User: The target is a MerR family DNA-binding transcriptional regulator: MRITEAAKRLGMSPRMLRYREALGLLPPVREQGAHRRFGPEELAAVAQGVELEKRFDVSPAELAFALRVLSEPAVAAAVRDLGVRIGRIQVPRRALDFEKEKALRLLRPSGGAQQAGARDRPRPGRA

The starting design is a 69-residue minibinder: MSLLEELEELHDEIAEFKEKDLEEFEEMLEEADSEEERKAIRKGMREVLGQQGMLLRIIAVAIYILEMQ

Predicted complex (target, then binder):
Amino acid sequence: MRITEAAKRLGMSPRMLRYREALGLLPPVREQGAHRRFGPEELAAVAQGVELEKRFDVSPAELAFALRVLSEPAVAAAVRDLGVRIGRIQVPRRALDFEKEKALRLLRPSGGAQQAGARDRPRPGRA
Amino acid sequence: MSLLEELEELHDEIAEFKEKDLEEFEEMLEEADSEEERKAIRKGMREVLGQQGMLLRIIAVAIYILEMQ
Repeated sequence: MRITEAAKRLGMSPRMLRYREALGLLPPVREQGAHRRFGPEELAAVAQGVELEKRFDVSPAELAFALRVLSEPAVAAAVRDLGVRIGRIQVPRRALDFEKEKALRLLRPSGGAQQAGARDRPRPGRA
Repeated sequence: MSLLEELEELHDEIAEFKEKDLEEFEEMLEEADSEEERKAIRKGMREVLGQQGMLLRIIAVAIYILEMQ
């Protein structure tokens, strides 16, 4: 079927279907003459993706990125590095110090912390 | 260690950091002396927790896909 019918069956605009295609969220669509043809495999892939987007509250771009995490070790390593750096914030006592500390944390190489279980850092949640 | 185990460990680690950061932001808001200070804290809170939340959702969907393979 053509993109306009496929998009209608999926409950989205043709533009949104092309966007998901460009992100790699469906198998490559074969051209037949001057027209791109969508089959059952392409429709099922998009429908599964839309379900995952809703279930996990992710955008099409975020879903595509998750697929890259699975397929590209360099992407998985980058996500790990970012996740560790973001999750190591030390909370300053004043808001001005918070912005400074956030910036310093992002500039540090991994391992600037201190980590897990260290006694020398008091728990901030003493309330 | 398998990719699945790596992603599960990373998910848990980020989730723990997010929980601790949320507690710390709440304490900062209680101690704040001005509305300008509270606005700065809330802005930082949205940025940090939002970034952690986005990564957690991306990792969660990656784990789910990997388990279904």

Where do they meet?

Advisor: The binder's two helices cover a largely helical, nonpolar surface. Helix 1 runs past target Leu70, Val79, Gly83 and Gly87, while helix 2 meets target Leu52, Phe56, Phe65 and Leu82, along with the charged Arg55, Asp57 and Glu62. All structures and binding effects here come from computer prediction, not laboratory measurement.

User: Is the target predicted to be bound less tightly after I59L?

Advisor: No, more tightly. Binder Ile59 in helix 2 rests against target Val79, whereas leucine only grazes it and the binder shifts position. Moving the side-chain branch may let the helix settle better, though the contacts alone don't explain the gain. This design becomes the current lead.

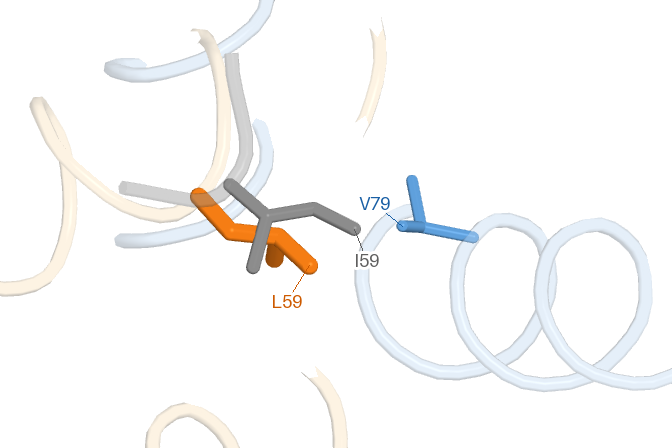
I59L beside target Val79, with the old side chain in gray, the new one in orange and target residues in blue. Throughout, dashed lines are the polar contacts of just the one model drawn; the text goes by what most predictions agree on, which may be fewer bonds.

User: Does L55F make the binder less effective in the model?

Advisor: Yes, far less effective. Binder Leu55 in helix 2 lies against target Leu82, and with phenylalanine no reliable complex emerges. Both are hydrophobic, so the ring's fit in this particular setting may be the trouble. Leucine stays.

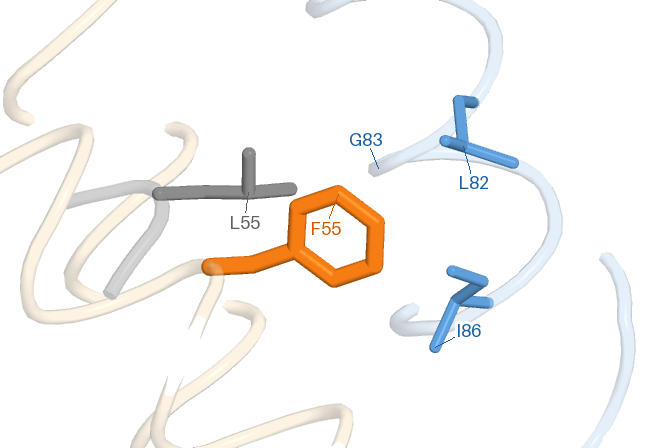
L55F with target Leu82, Gly83 and Ile86.

User: Is the E47Y variant expected to bind more tightly than the current lead?

Advisor: No, much less tightly. Binder Glu47 in helix 2 only brushes target Lys102, yet tyrosine leaves the binder's placement uncertain. Losing a negative charge near lysine could matter, but so faint a contact hardly explains so large a drop.

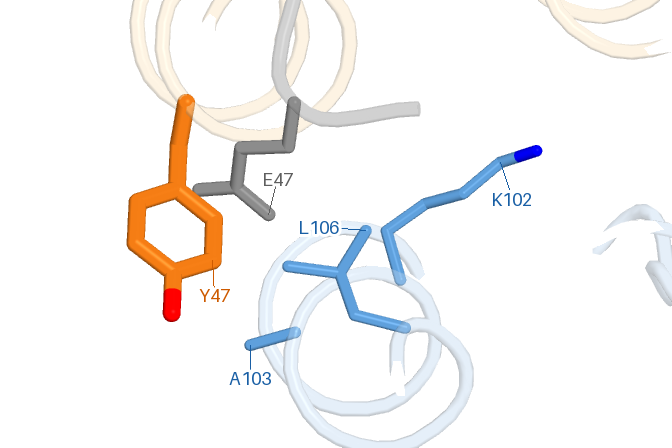
E47Y with target Lys102, Ala103 and Leu106.

User: Would swapping the current lead for the I58F variant improve predicted binding?

Advisor: No, it is a major setback. Binder Ile58 nestles among target Glu62, Phe65 and Ala66, and the variant has no dependable bound arrangement. That spot plausibly suits a compact branched side chain better than a broad, rigid ring.

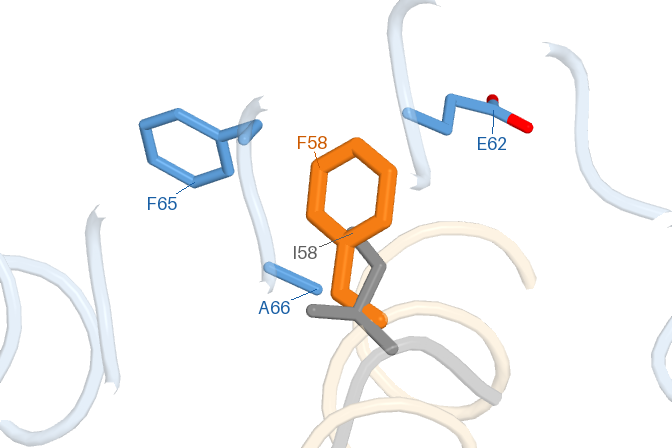
I58F with target Glu62, Phe65 and Ala66.

User: How does E30N+A60V change modelled binding?

Advisor: It erodes binding severely, leaving no convincing complex. Binder Glu30 in helix 1 has no lasting target contact, while Ala60 in helix 2 sits against target Phe56. Valine may crowd that ring, but the two substitutions' effects can't be separated.

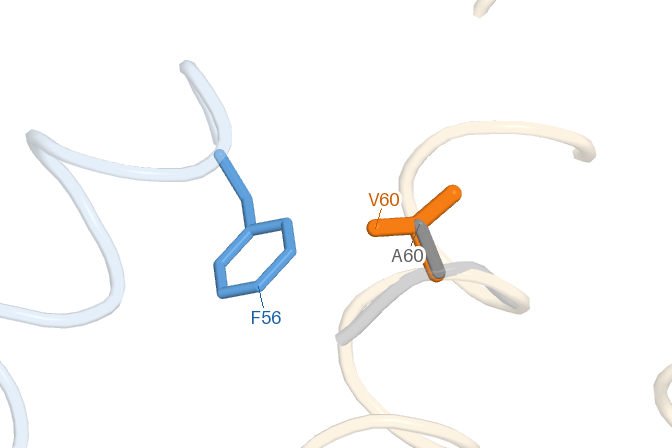
A60V near target Phe56, with the variant laid onto the earlier design's pose.

User: Is the L3I+L55N variant predicted to bind more strongly?

Advisor: No, it appears to bind far more weakly, and the model cannot place it with confidence. Binder Leu3 normally meets target Leu70, and binder Leu55 meets target Leu82. Putting a polar amide against leucine seems the likelier problem, although reshaping position 3 could contribute.

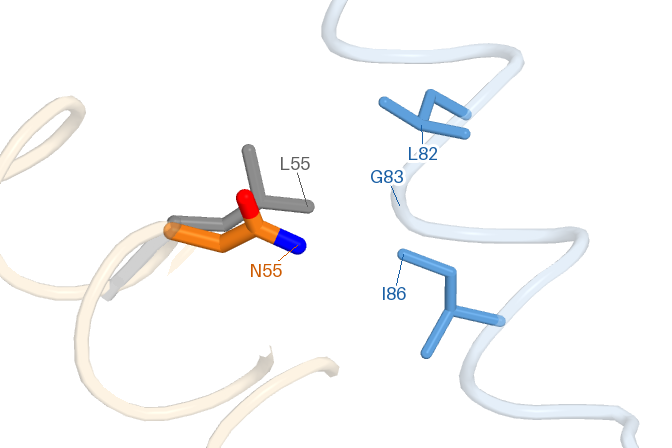
L55N near target Leu82, Gly83 and Ile86, with the variant laid onto the earlier design's pose.

User: Should we expect the target to be held less tightly after R57V?

Advisor: Yes, much less tightly. Binder Arg57 lies along target Asp57, in a loop, and hydrogen-bonds to its backbone. Valine is short and its side chain cannot make that bond, which may be why no reliable complex forms.

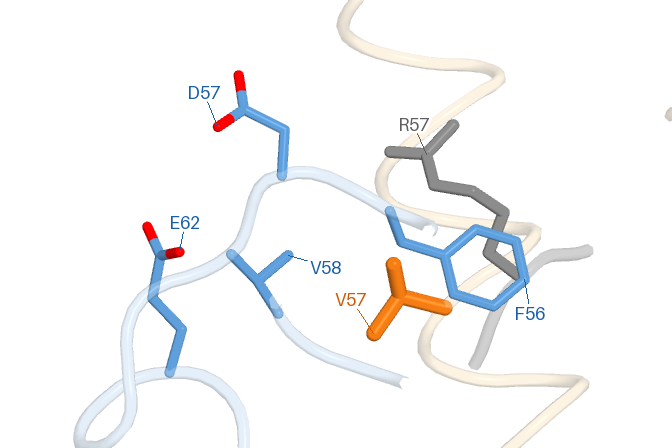
R57V with target Phe56, Asp57, Val58 and Glu62.

User: Does E31H+V48A render the binder less effective in the prediction?

Advisor: Yes, far less effective, with no well-defined binding position. Neither Glu31 in binder helix 1 nor Val48 in helix 2 consistently touches the target in the current lead, so the contacts offer no explanation. An effect on the binder's own fold is possible.

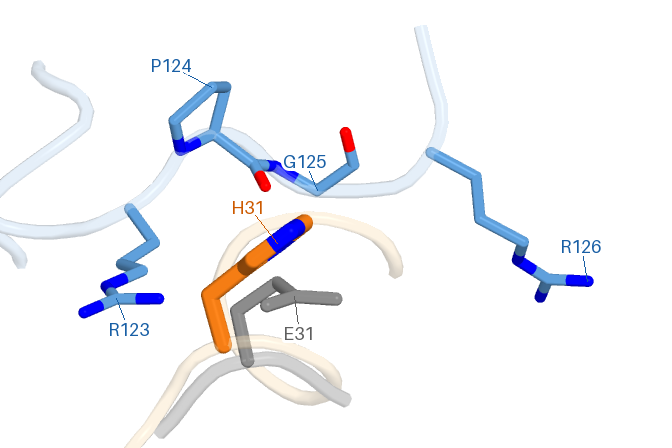
E31H near target Arg123, Pro124, Gly125 and Arg126, with the variant laid onto the earlier design's pose.

User: Does the modelled F17V variant bind more tightly than the current lead?

Advisor: No, less tightly. Valine touches target Gly87 just as Phe17 in binder helix 1 does, but the binder moves. Its Glu24 gains a salt bridge to target Arg93, while its Gln52 loses contact with target Ile86. That trade may be unfavorable, and phenylalanine stays.

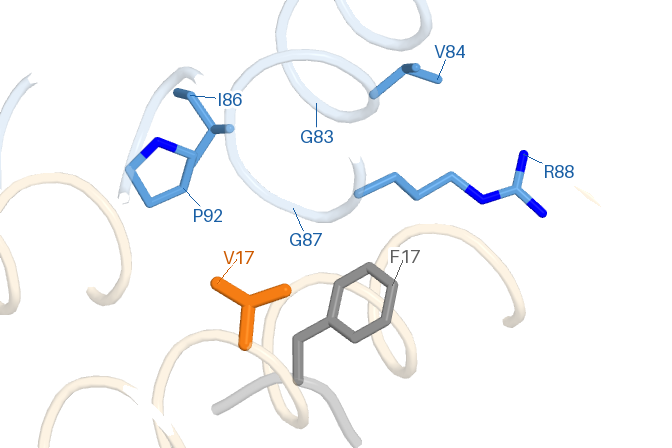
F17V with target Gly83, Val84, Ile86, Gly87, Arg88 and Pro92.

User: Would moving to the F17N variant improve predicted binding?

Advisor: Yes, it is an improvement. Asparagine only skims target Gly87, where the ring lay against it, and the repositioned binder brings its Ile41 onto target Leu96. Since valine fares worse, shrinking the side chain is not enough; a polar group may suit the exposed backbone around glycine. The current lead now carries I59L+F17N.

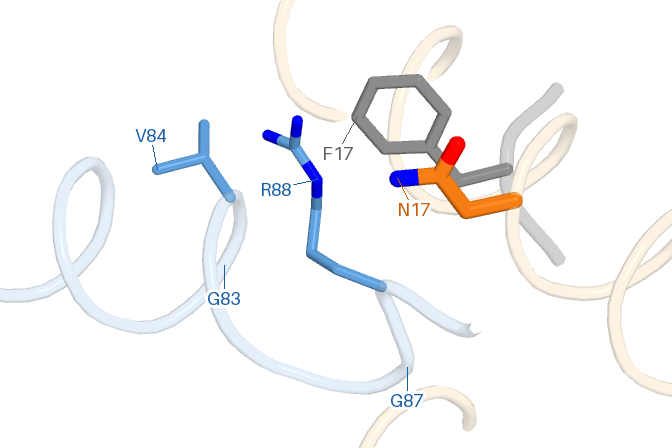
F17N with target Gly83, Val84, Gly87 and Arg88.

User: In brief, what does L7H+I14V do to computed binding?

Advisor: It weakens binding. In helix 1, binder Leu7 rests on target Val69, while histidine makes only glancing contact with Val69 and Leu70. Binder Val14 still meets target Gly83, as isoleucine does. The binder shifts, so its Val61 trades target Leu52 for Val58 and Ala66, and its Leu3 and Ile41 lose target Leu70 and Leu96. Looser hydrophobic packing is a plausible cause, with either substitution possibly responsible.

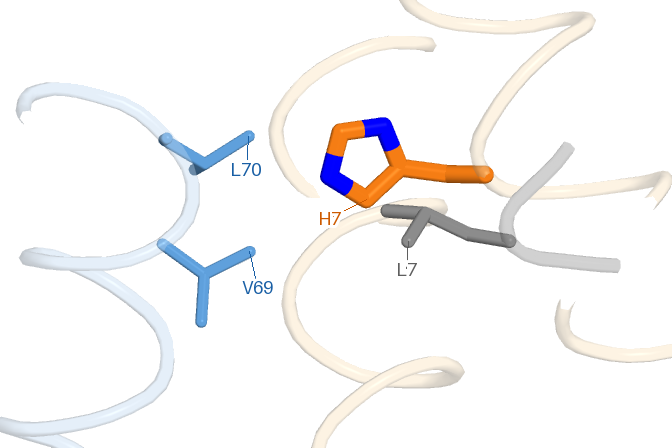
L7H with target Val69 and Leu70.

User: Is the Y64E variant predicted to bind more strongly?

Advisor: No, it appears comparable. Binder Tyr64, late in helix 2, lies against target Leu52, Arg55 and Phe56 and hydrogen-bonds to Arg55. Glutamate gives up Leu52, keeps Phe56 and forms a salt bridge with Arg55. Elsewhere, binder Ala62, Ile65 and Met68 gain contacts while Leu7 and Ile41 lose theirs. Charge pairing may roughly offset the missing ring, and the current lead keeps tyrosine.

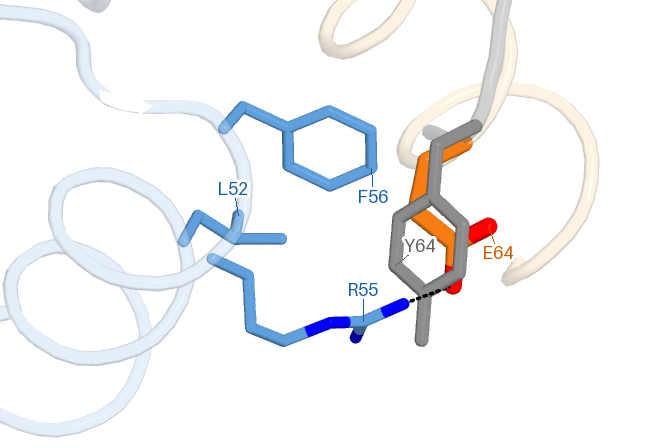
Y64E with target Leu52, Arg55 and Phe56.

User: Will the target be bound less tightly after I14Y, according to the model?

Advisor: Yes, much less tightly, and no trustworthy complex remains. Binder Ile14 sits on target Gly83. Glycine lets a neighboring helix come very close, so a bulky tyrosine could wedge the two apart.

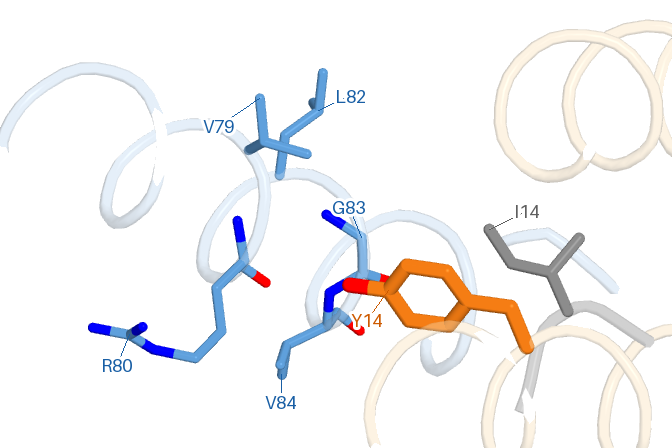
I14Y with target Val79, Arg80, Leu82, Gly83 and Val84.

User: Is E6H+R57M expected to make the binder less effective?

Advisor: Yes, far less effective, with its placement unresolved. In the current lead, the backbone of binder Glu6 hydrogen-bonds to target Arg80, and binder Arg57 bonds to the backbone of target Asp57. Methionine is long like arginine but lacks its charge and hydrogen-bond donors. That echoes R57V, though removing a negative charge near target Arg80 may also hurt.

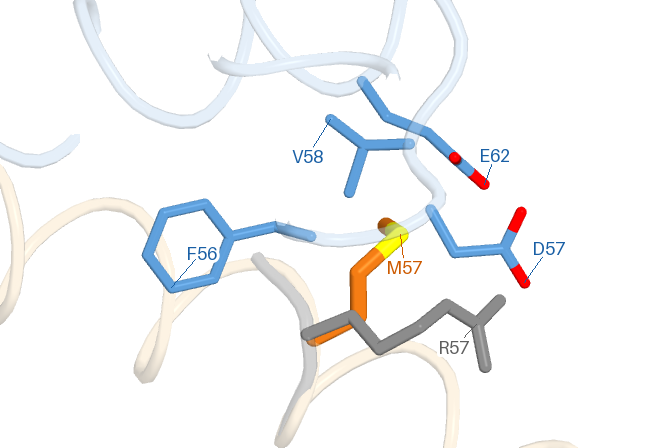
R57M near target Phe56, Asp57, Val58 and Glu62, with the variant laid onto the earlier design's pose.

User: Does E13M+M28N give tighter predicted binding than the current lead?

Advisor: Yes, tighter. In helix 1, binder Glu13 hardly reaches target Val84, whereas methionine settles onto Gly83 and Val84, a nonpolar patch that probably suits it. Binder Met28 has no regular partner in the current lead, and asparagine lightly touches target Val91 and Arg93. As the binder shifts, its Glu27 forms a salt bridge with target Arg126 and its Ile41 leaves target Leu96. The gain belongs to the pair, and both join the current lead.

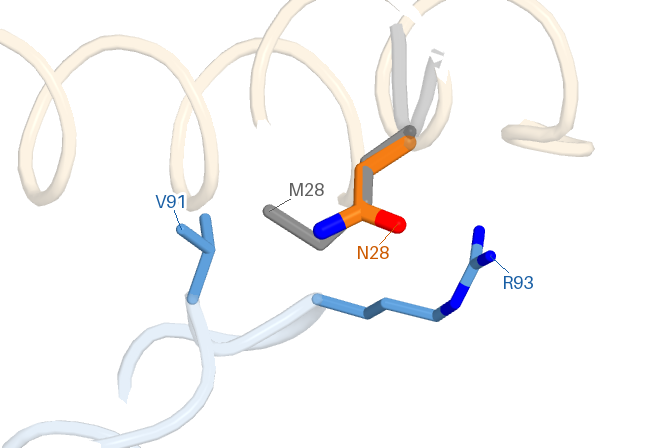
M28N near target Val91 and Arg93, with the old binder laid onto the new pose.

User: Would adopting D21N+L55F be a predicted step forward?

Advisor: Yes, an improvement, and both are carried forward. Binder Asp21 merely brushes target Ile86 and Gly87, but asparagine hydrogen-bonds to the backbone of target Ile89 and rests on Val91. Binder Phe55 spreads over target Val79, Leu82, Gly83 and Ile86, where leucine meets just Leu82.

The binder moves again: its Asn17 also bonds to the target Ile89 backbone, its Ile14 reaches target Gly87, and its Leu10 exchanges target Arg80 for Val84. The salt bridge to target Arg126 disappears. L55F alone fares very poorly in the earlier setting, so the ring seems to depend on D21N, the intervening substitutions, or both.

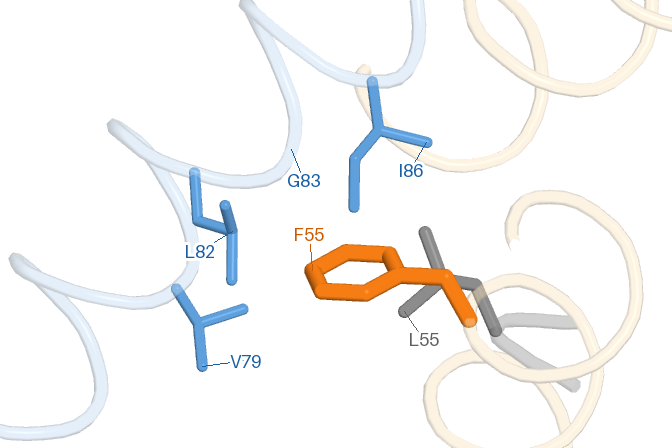
L55F with target Val79, Leu82, Gly83 and Ile86.

User: How does M13D+N28Q affect binding in the model?

Advisor: It erodes binding. Binder Met13 covers target Val84, while aspartate only grazes Gly87. Binder Asn28 by now hydrogen-bonds to the backbone of target Pro92 and Arg94; the longer glutamine keeps Pro92 but switches from Arg94 to Arg93. Binder Leu10 also loses target Val79 and Val84. Uncovering that hydrophobic patch may be the cost, though neither substitution is tested alone.

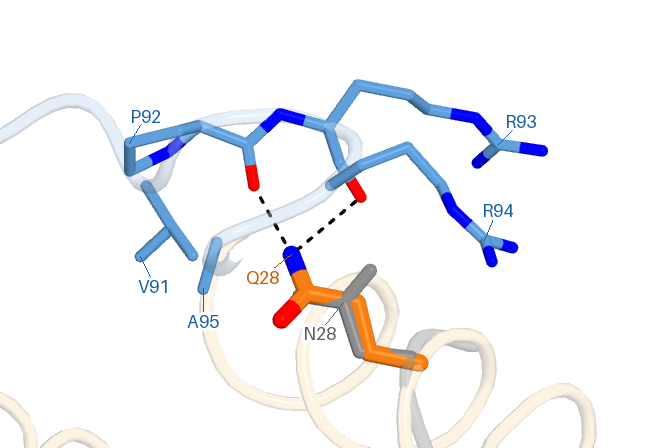
N28Q with target Val91, Pro92, Arg93, Arg94 and Ala95.

User: Is the R57L variant predicted to bind more strongly?

Advisor: No, it appears to bind far more weakly, with no credible complex. Like valine and methionine, leucine cannot supply binder Arg57's hydrogen bond to the target Asp57 backbone. Together these designs suggest that nonpolar bulk cannot replace arginine here.

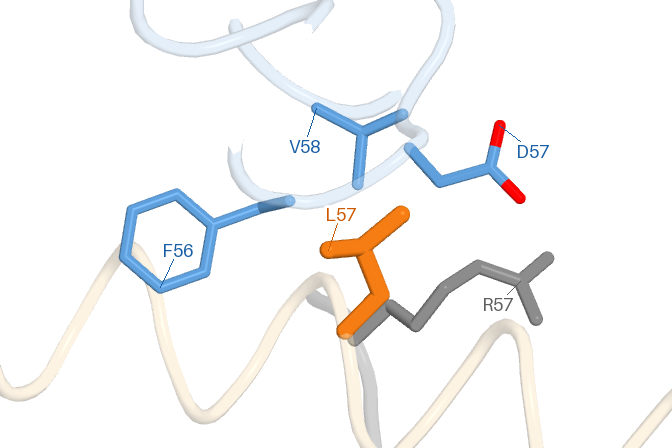
R57L near target Phe56, Asp57 and Val58, with the variant laid onto the earlier design's pose.

User: Which design is best overall?

Advisor: The one carrying E13M+F17N+D21N+M28N+L55F+I59L. It is predicted to bind far better than the starting design, and its interface is modelled with confidence.

Its sequence is: MSLLEELEELHDMIAENKEKNLEEFEENLEEADSEEERKAIRKGMREVLGQQGMFLRILAVAIYILEMQ

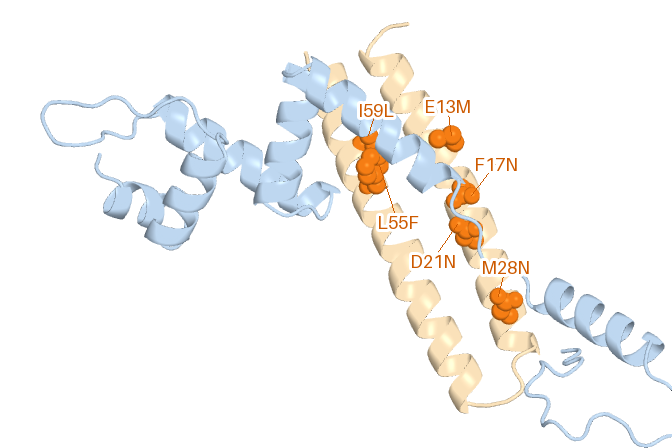
The whole final complex, with the target in pale blue, the binder in pale orange and side chains that differ from the start as orange spheres.

User: What does this target want from a binder?

Advisor: The predictions favor a close-fitting hydrophobic center with polar edges. Binder Leu10, Met13, Ile14 and Phe55 cover the target helix from Val79 to Gly87. Binder Ile58, Ala60 and Val61 fit against the stretch from target Leu52 to Ala66, and Leu3, Leu7, Ala62, Ile65 and Leu66 cover target Val69 and Leu70. Leucine is preferred to isoleucine at binder position 59.

At one edge, binder Arg57 appears to anchor the target Asp57 backbone, and position 64 accepts tyrosine or glutamate beside target Arg55. At the other, asparagines at binder positions 17, 21 and 28 hydrogen-bond to the target backbone between Gly87 and Arg94. Binder Glu6, Glu24, Asp33 and Glu37 add salt bridges to target Arg80, Arg93 and Arg94.

The predictions argue against nonpolar residues at binder position 57, aromatic rings at 14 and 58, valine at 17 and tyrosine at 47. Less certainly, because the substitutions come in pairs, they disfavor polar residues at 7, 13 and 55 and extra bulk at 60. They favor phenylalanine at 55 only alongside the other retained substitutions.